Student: What are the sequences?

Tutor: The target is an Acinetobacter SMI1/KNR4 family protein: MKIFDIYIQKFSELVSLLPKSFVLWLDTNESIEPWKTFENDYKKLDNFFQIIQKKFPKSSLIPLAYIHDPSGFVNDSWPIVALFDLKDNFKIRVYDFGSSKNSPWDNFSYDSFDLWLNVVRVESNSYKEEMIQLEKFYKDT

The starting minibinder is: DRQRELIRELLELAEDASQEIKKAVRPIFDFLRGSGLYNDIVNAILEVLIEAVEEANAEERRRRR

Backbone model:
């Protein structure tokens, strides 16, 4: 089963509108910690979509990736989710469920999936360094 | 991410801190992790903690002179 099949199952004909680079990227199984894809977990994709749809009922947002535990050490109660914005040229919206603000647009947005992916690849290197620093702190205490 | 920046700053300060200070910081981290607080509240608490660790480190430095 290909990872993209959960998108076909959930969104049907809308999947033809998603960037081809996203579909290809899912097949690579690239690790970009702390970001995770939904992999083959239809239930998780469906749960995120339902929460987003309830919070932003007039939007057309499709989840593409999430951070459940952004650091493994501080406030892991709230995920961060990346979303395709179908009403705004498939820009990527990043929404932090732990934000007290009303608007997702106060969070980061990216003009395209490719731009988002380039940024998170660079940030993933910094994340790995932060995790080493955190592990040292926990070991010392 | 603002929270990750704050944690990085705090951990850098804690690396230079005495073991007593490191052990005082640890339970605050553990509390914040599963708190369910909004991230802007968690970040405000981290900012206060950073200032406290900075002052504690400075006080220990003065006492050793």
């Amino acid at each position: 089963m290909k990872i993209f099949d959960i998108y076909i199952q959930k969104f049907s004909e809308l999947v033809s509108l998603l960037p081809k680079s996203f579909v290809l990227w899912l097949d690579t199984n690239e690790s970009i910690e702390p970001w995770k894809t939904f992999e083959n977990d239809y239930k998780k994709l469906d749960n995120f979509f339902q929460i987003i749809q309830k919070k932003f009922p007039k939007s057309s947002l499709i989840p593409l990736a999430y951070i459940h535990d952004p650091s493994g050490f501080v406030n892991d109660s709230w995920p961060i989710v990346a979303l395709f914005d179908l009403k705004d040229n498939f820009k990527i919206r990043v929404y932090d469920f732990g934000s007290s603000k009303n608007s997702p647009w106060d969070n980061f947005s990216y003009d395209s999936f490719d731009l988002w992916l380039n940024v998170v690849r660079v940030e993933s290197n910094s994340y790995k360094e932060e995790m080493i620093q955190l592990e040292k702190f926990y070991k010392d205490t | 991410d603002r929270q990750r920046e704050l944690i990085r700053e705090l951990l850098e300060l804690a690396e230079d801190a005495s073991q007593e200070i490191k052990k005082a910081v640890r339970p605050i981290f553990d509390f914040l992790r599963g708190s369910g607080l909004y991230n802007d509240i968690v970040n405000a608490i981290l900012e206060v903690l950073i200032e406290a660790v900075e002052e504690a480190n400075a006080e220990e430095r003065r006492r050793r002179r």

Student: Where do they meet?

Tutor: The binder lies against a target helix bearing Glu130, Leu134, Phe137 and Tyr138, and loops around Phe73 and Gly98. Below, positions up to 65 are the binder's and higher ones the target's. All structures and binding effects are model predictions, so experiments might disagree.

Student: What about glutamine 3 to asparagine, glutamate 15 to valine and aspartate 40 to glutamate?

Tutor: Gln3 grazes Val74 and Asn75, Glu15 pairs with Lys136, and Asp40 hydrogen-bonds to Ser100. Computed binding holds steady, so the start remains the running best. Asn3 bonds to Asn75's backbone and Glu40 to Ser99 and Ser100, perhaps offsetting the lost salt bridge.

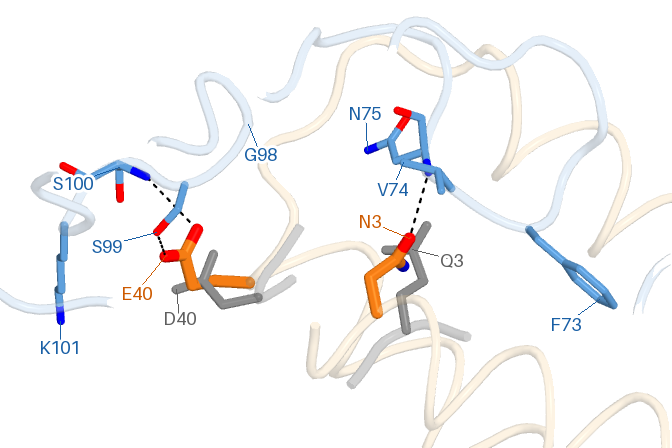
Aspartate 40 to glutamate and glutamine 3 to asparagine near Asn75, Ser99 and Ser100, with old side chains gray, new ones orange and target residues blue. Throughout, dashed lines are the polar contacts of just the one model drawn; some don't hold up in repeat predictions, and the text doesn't count them.

Student: Arginine 26 to histidine, glycine 36 to glutamate and leucine 37 to tryptophan?

Tutor: Arg26 lies against Phe137 and Tyr138 and bonds to Thr141; the backbone of Gly36 and Leu37 bonds to Asn75, Ser77 and Trp78. Computed binding goes down, with no reliable pose. Histidine may lack reach, or bulkier residues may distort the binder's loop.

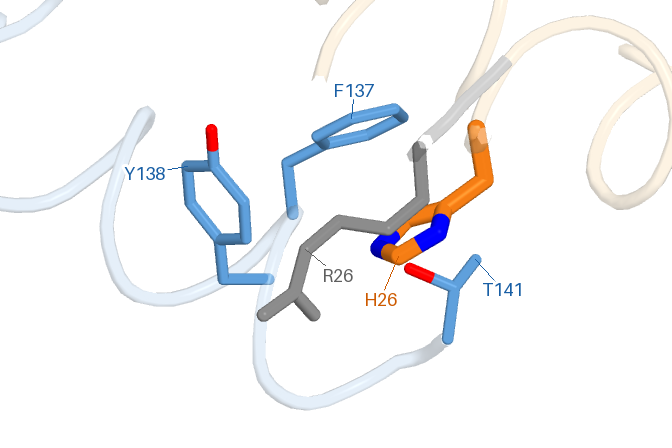
Arginine 26 to histidine beside Phe137, Tyr138 and Thr141.

Student: Lysine 22 to methionine, arginine 26 to phenylalanine and arginine 33 to tyrosine?

Tutor: Lys22 brushes Phe137 and Thr141, which Arg26 also contacts. Arg33 touches Gly72 and Phe73 and pairs with Asp76. Computed binding drops steeply. The arrangement is uncertain, but rings probably cannot reproduce the arginines' polar contacts.

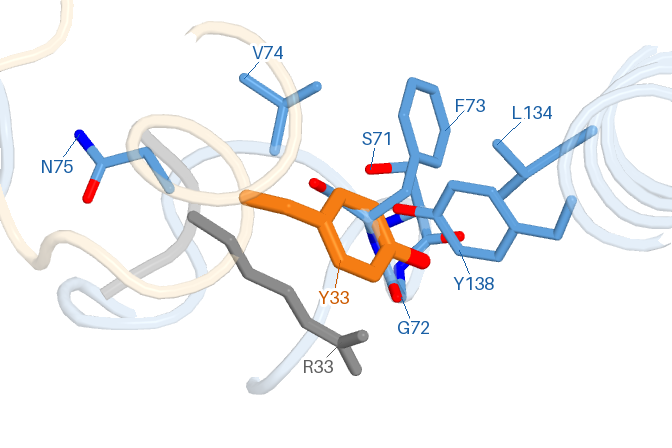
Arginine 33 to tyrosine, overlaid on the earlier pose near Gly72 and Phe73.

Student: Arginine 4 to tyrosine alone?

Tutor: Arg4 rests on Tyr127 and forms a salt bridge with Glu130. Down goes computed binding, leaving the pose unclear. Tyrosine may be too bulky or poorly shaped to partner Glu130.

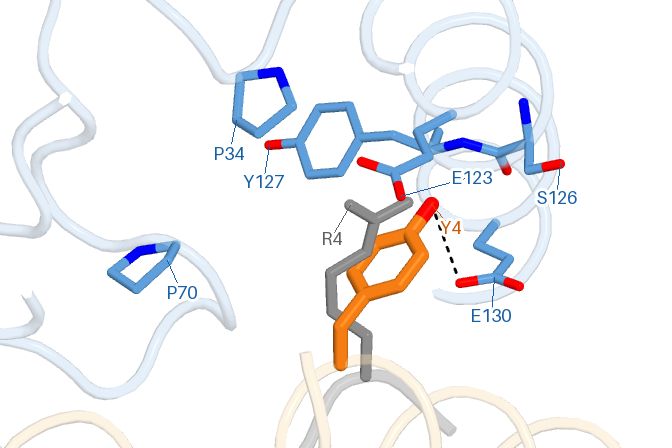
Arginine 4 to tyrosine beside Tyr127 and Glu130.

Student: Arginine 26 to lysine with leucine 32 to arginine?

Tutor: Arg26 spans Phe137, Tyr138 and Thr141, while Leu32 skims Asn75. Computed binding goes far down, without a dependable pose. Lysine keeps the charge but lacks arginine's flat, hydrogen-bonding tip; alternatively, a charge at 32 may disturb the fold.

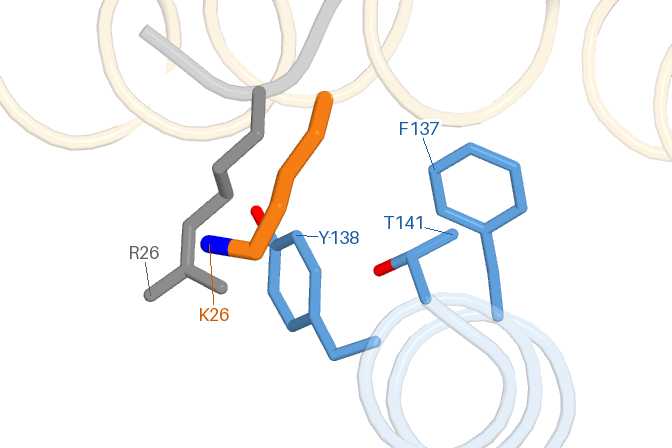
Arginine 26 to lysine near Phe137, Tyr138 and Thr141.

Student: Arginine 4 to asparagine, phenylalanine 29 to tyrosine and arginine 33 to methionine?

Tutor: The arginines pair with Glu130 and Asp76, and Phe29 nestles against Leu134, Phe137 and Tyr138. The result is a large fall in computed binding and no settled placement. Removing both salt bridges or adding a hydroxyl to a greasy contact could explain it.

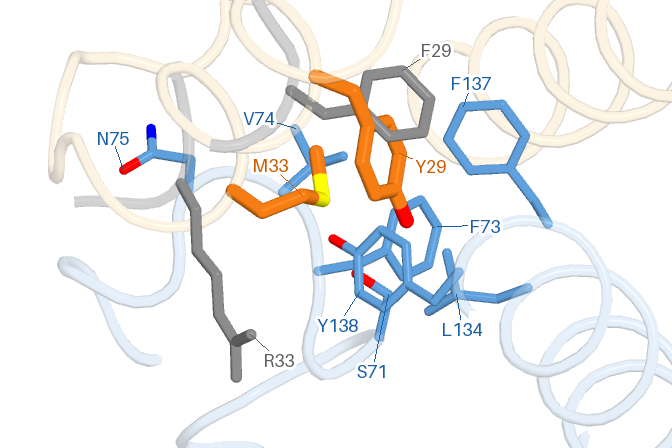
Arginine 33 to methionine and phenylalanine 29 to tyrosine, overlaid on the earlier pose near Phe73, Leu134 and Tyr138.

Student: Leucine 11 to arginine and glutamine 19 to methionine?

Tutor: Leu11 sits against Gln133, Leu134 and Phe137; Gln19 bonds to Asp140's backbone. Computed binding goes down sharply. No clear pose emerges, but a charge plausibly suits that hydrophobic patch badly.

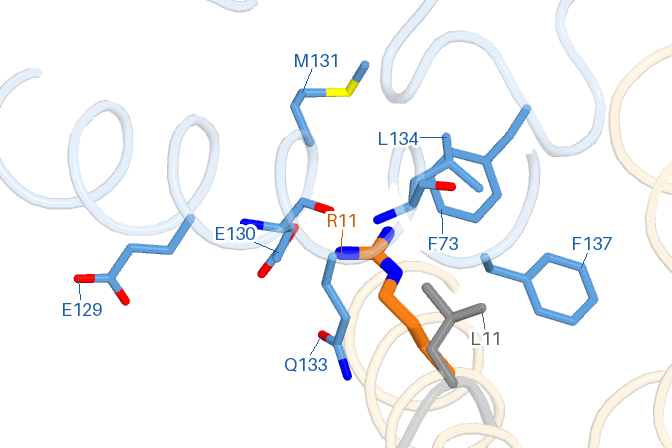
Leucine 11 to arginine, overlaid on the earlier pose near Gln133, Leu134 and Phe137.

Student: Aspartate 1 to serine?

Tutor: Asp1 has no steady partner. Computed binding goes up, making this the running best. Ser1's backbone bonds to Glu123, and Arg4 gains a salt bridge with Asp69. Removing a negative charge probably eases the approach to this acidic patch.

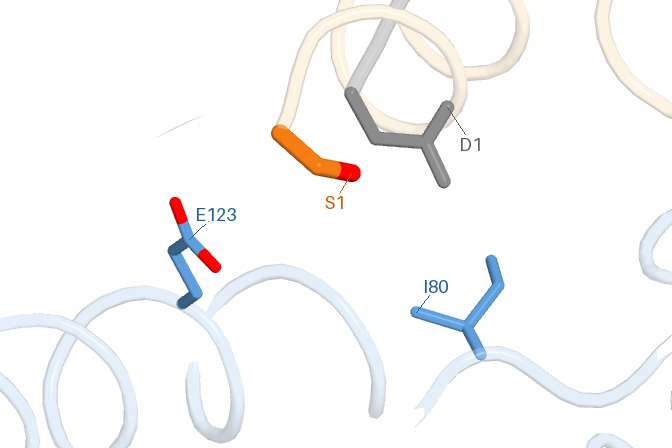
Aspartate 1 to serine near Glu123.

Student: Serine 1 to asparagine, leucine 11 to glutamine, arginine 26 to glutamine and arginine 33 to serine?

Tutor: Ser1 bonds to Glu123, Leu11 covers Leu134, Arg26 holds Tyr138 and Thr141, and Arg33 now links Ser71 with Tyr138. Computed binding plunges, and the pose is unresolved. Several anchors change together, so none can be singled out.

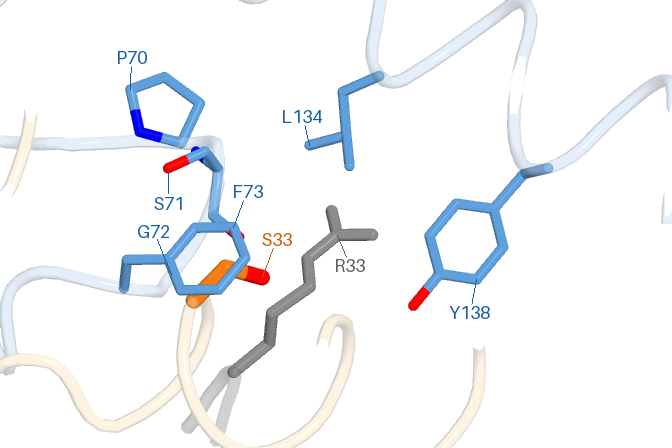
Arginine 33 to serine, overlaid on the earlier pose near Ser71, Phe73 and Tyr138.

Student: Glutamine 3 to isoleucine and tyrosine 38 to proline?

Tutor: Gln3 touches Phe73; Tyr38 touches Trp78 and Gly98. This variant raises computed binding and becomes the running best. Ile3 covers both Phe73 and Val74, while Pro38 keeps tyrosine's partners. Better hydrophobic packing, a stiffer binder loop, or both may help.

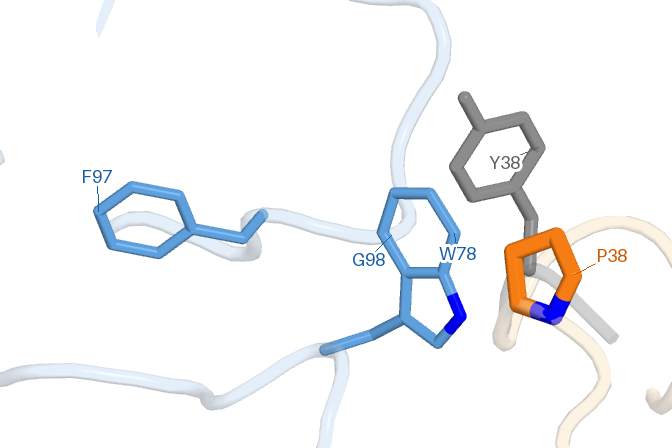
Tyrosine 38 to proline beside Trp78 and Gly98.

Student: Glutamate 12 to asparagine, asparagine 39 to histidine and valine 42 to isoleucine?

Tutor: Glu12 has no lasting contact, Asn39 bonds to Asp96, and Val42 grazes Phe73. Computed binding goes up, and all three carry forward. His39 keeps the Asp96 bond, adds backbone bonds with Asn75 and Gly98, and fits against Val74, Trp78 and Ile80. Asn12 bonds to Gln133; Ile42 stays marginal. Histidine seems to fill a pocket, though its contribution isn't isolated.

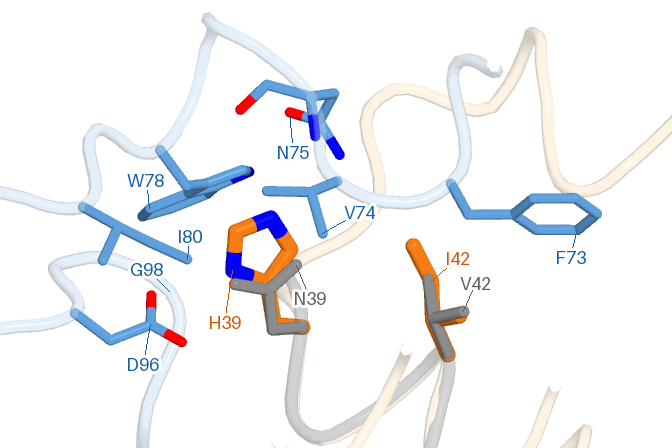
Asparagine 39 to histidine and valine 42 to isoleucine near Phe73, Trp78, Ile80 and Asp96.

Student: Arginine 65 to glutamine?

Tutor: Arg65 makes no steady contact. Computed binding is essentially unchanged, and the running best stands. Gln65 finds no partner either, which likely explains it.

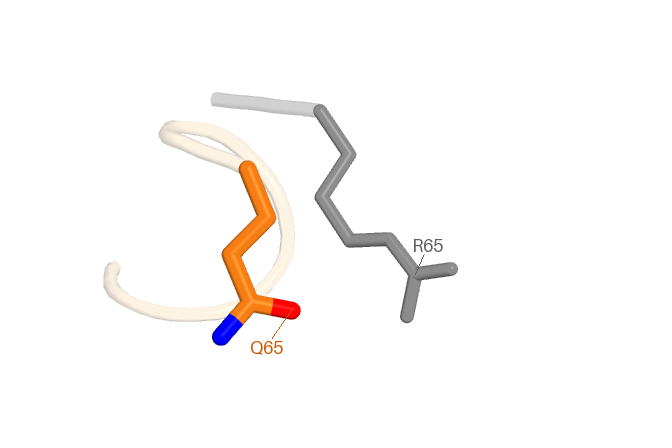
Arginine 65 to glutamine, with no target residue close enough to draw.

Student: Isoleucine 3 to methionine, aspartate 30 to tyrosine and proline 38 to valine?

Tutor: Ile3 covers Phe73 and Val74, Asp30 bonds to Tyr138, and Pro38 meets Trp78. Computed binding goes down heavily, with no trustworthy pose. Tyr30 might crowd Tyr138, or the other swaps might loosen the fit.

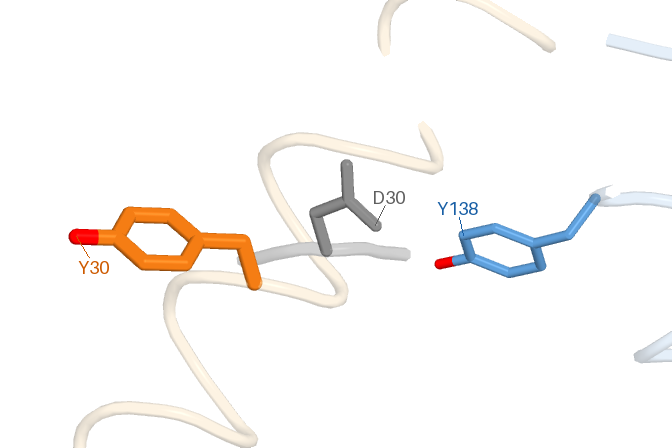
Aspartate 30 to tyrosine, overlaid on the earlier pose beside Tyr138.

Student: Arginine 4 to histidine, aspartate 16 to glutamate, asparagine 43 to aspartate and glutamate 55 to alanine?

Tutor: Arg4 pairs with Asp69 and Glu130 and touches Ser71 and Tyr127; the others lack steady contacts. Up goes computed binding, giving a new running best. His4 hydrogen-bonds to both acids and lies against Phe73 and Tyr127. Asp43 skims Ser99 and Lys101, while Glu16 and Ala55 stay free. A compact ring may bridge the acids where tyrosine could not, though the swaps share the credit.

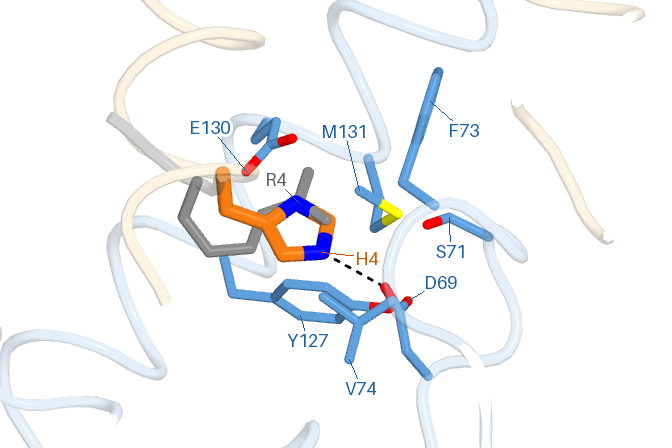
Arginine 4 to histidine among Asp69, Phe73, Tyr127 and Glu130.

Student: Glutamine 19 to methionine by itself?

Tutor: Gln19 bonds to Asp140's backbone. Computed binding stays level, so the swap isn't kept. Met19 trades that bond for contact with Thr141. This tolerance suggests that leucine 11 to arginine caused the earlier paired drop.

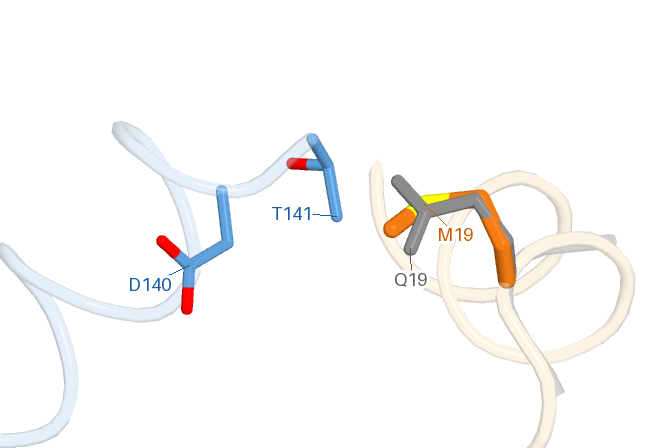
Glutamine 19 to methionine near Asp140 and Thr141.

Student: Histidine 4 to lysine, arginine 33 to isoleucine and aspartate 40 to glutamine?

Tutor: His4 bridges Asp69 and Glu130, Arg33 links Ser71 and Tyr138, and Asp40 bonds to Ser99 and Ser100. Computed binding falls a long way, and placement is uncertain. Every variant replacing Arg33 drops sharply, making it a suspect, though it never changes alone.

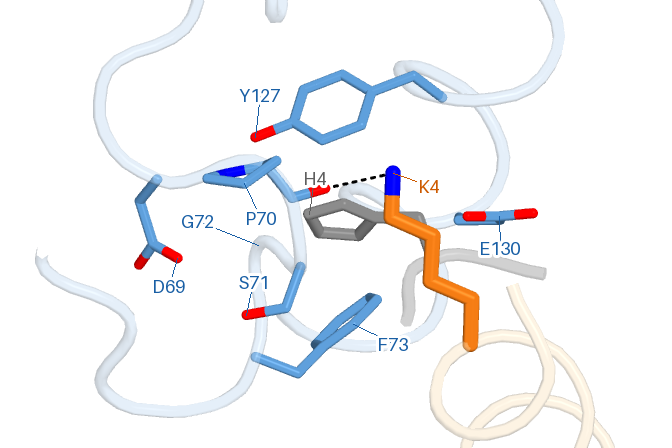
Histidine 4 to lysine near Asp69, Tyr127 and Glu130.

Student: Which design is best overall?

Tutor: The variant introducing His4, with a confidently modelled interface and computed binding far above the start: SRIHELIRELLNLAEEASQEIKKAVRPIFDFLRGSGLPHDIIDAILEVLIEAVEAANAEERRRRR

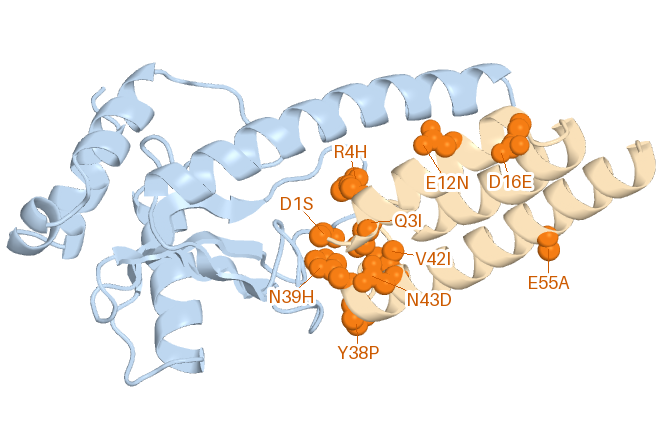
The final complex, target pale blue and binder pale orange, with side chains differing from the start as orange spheres.

Student: What does this target want from a binder?

Tutor: The predictions favor hydrophobic side chains at binder positions 3, 7, 11 and 29, covering the target's Phe73, Val74, Leu134 and Phe137. They favor long, hydrogen-bonding arginines at 26 and 33 around Tyr138, and histidines at 4 and 39, which both pack and bond to acids. Pro38 suits Trp78, and an acid at 40 suits Ser99 and Ser100. Positions 19 and 65 tolerate the swaps tried.

The predictions argue against aspartate at 1 and tyrosine at 4. Less certainly, since those swaps come in groups, they discourage charged or polar residues at 11 and replacing Arg26 or Arg33.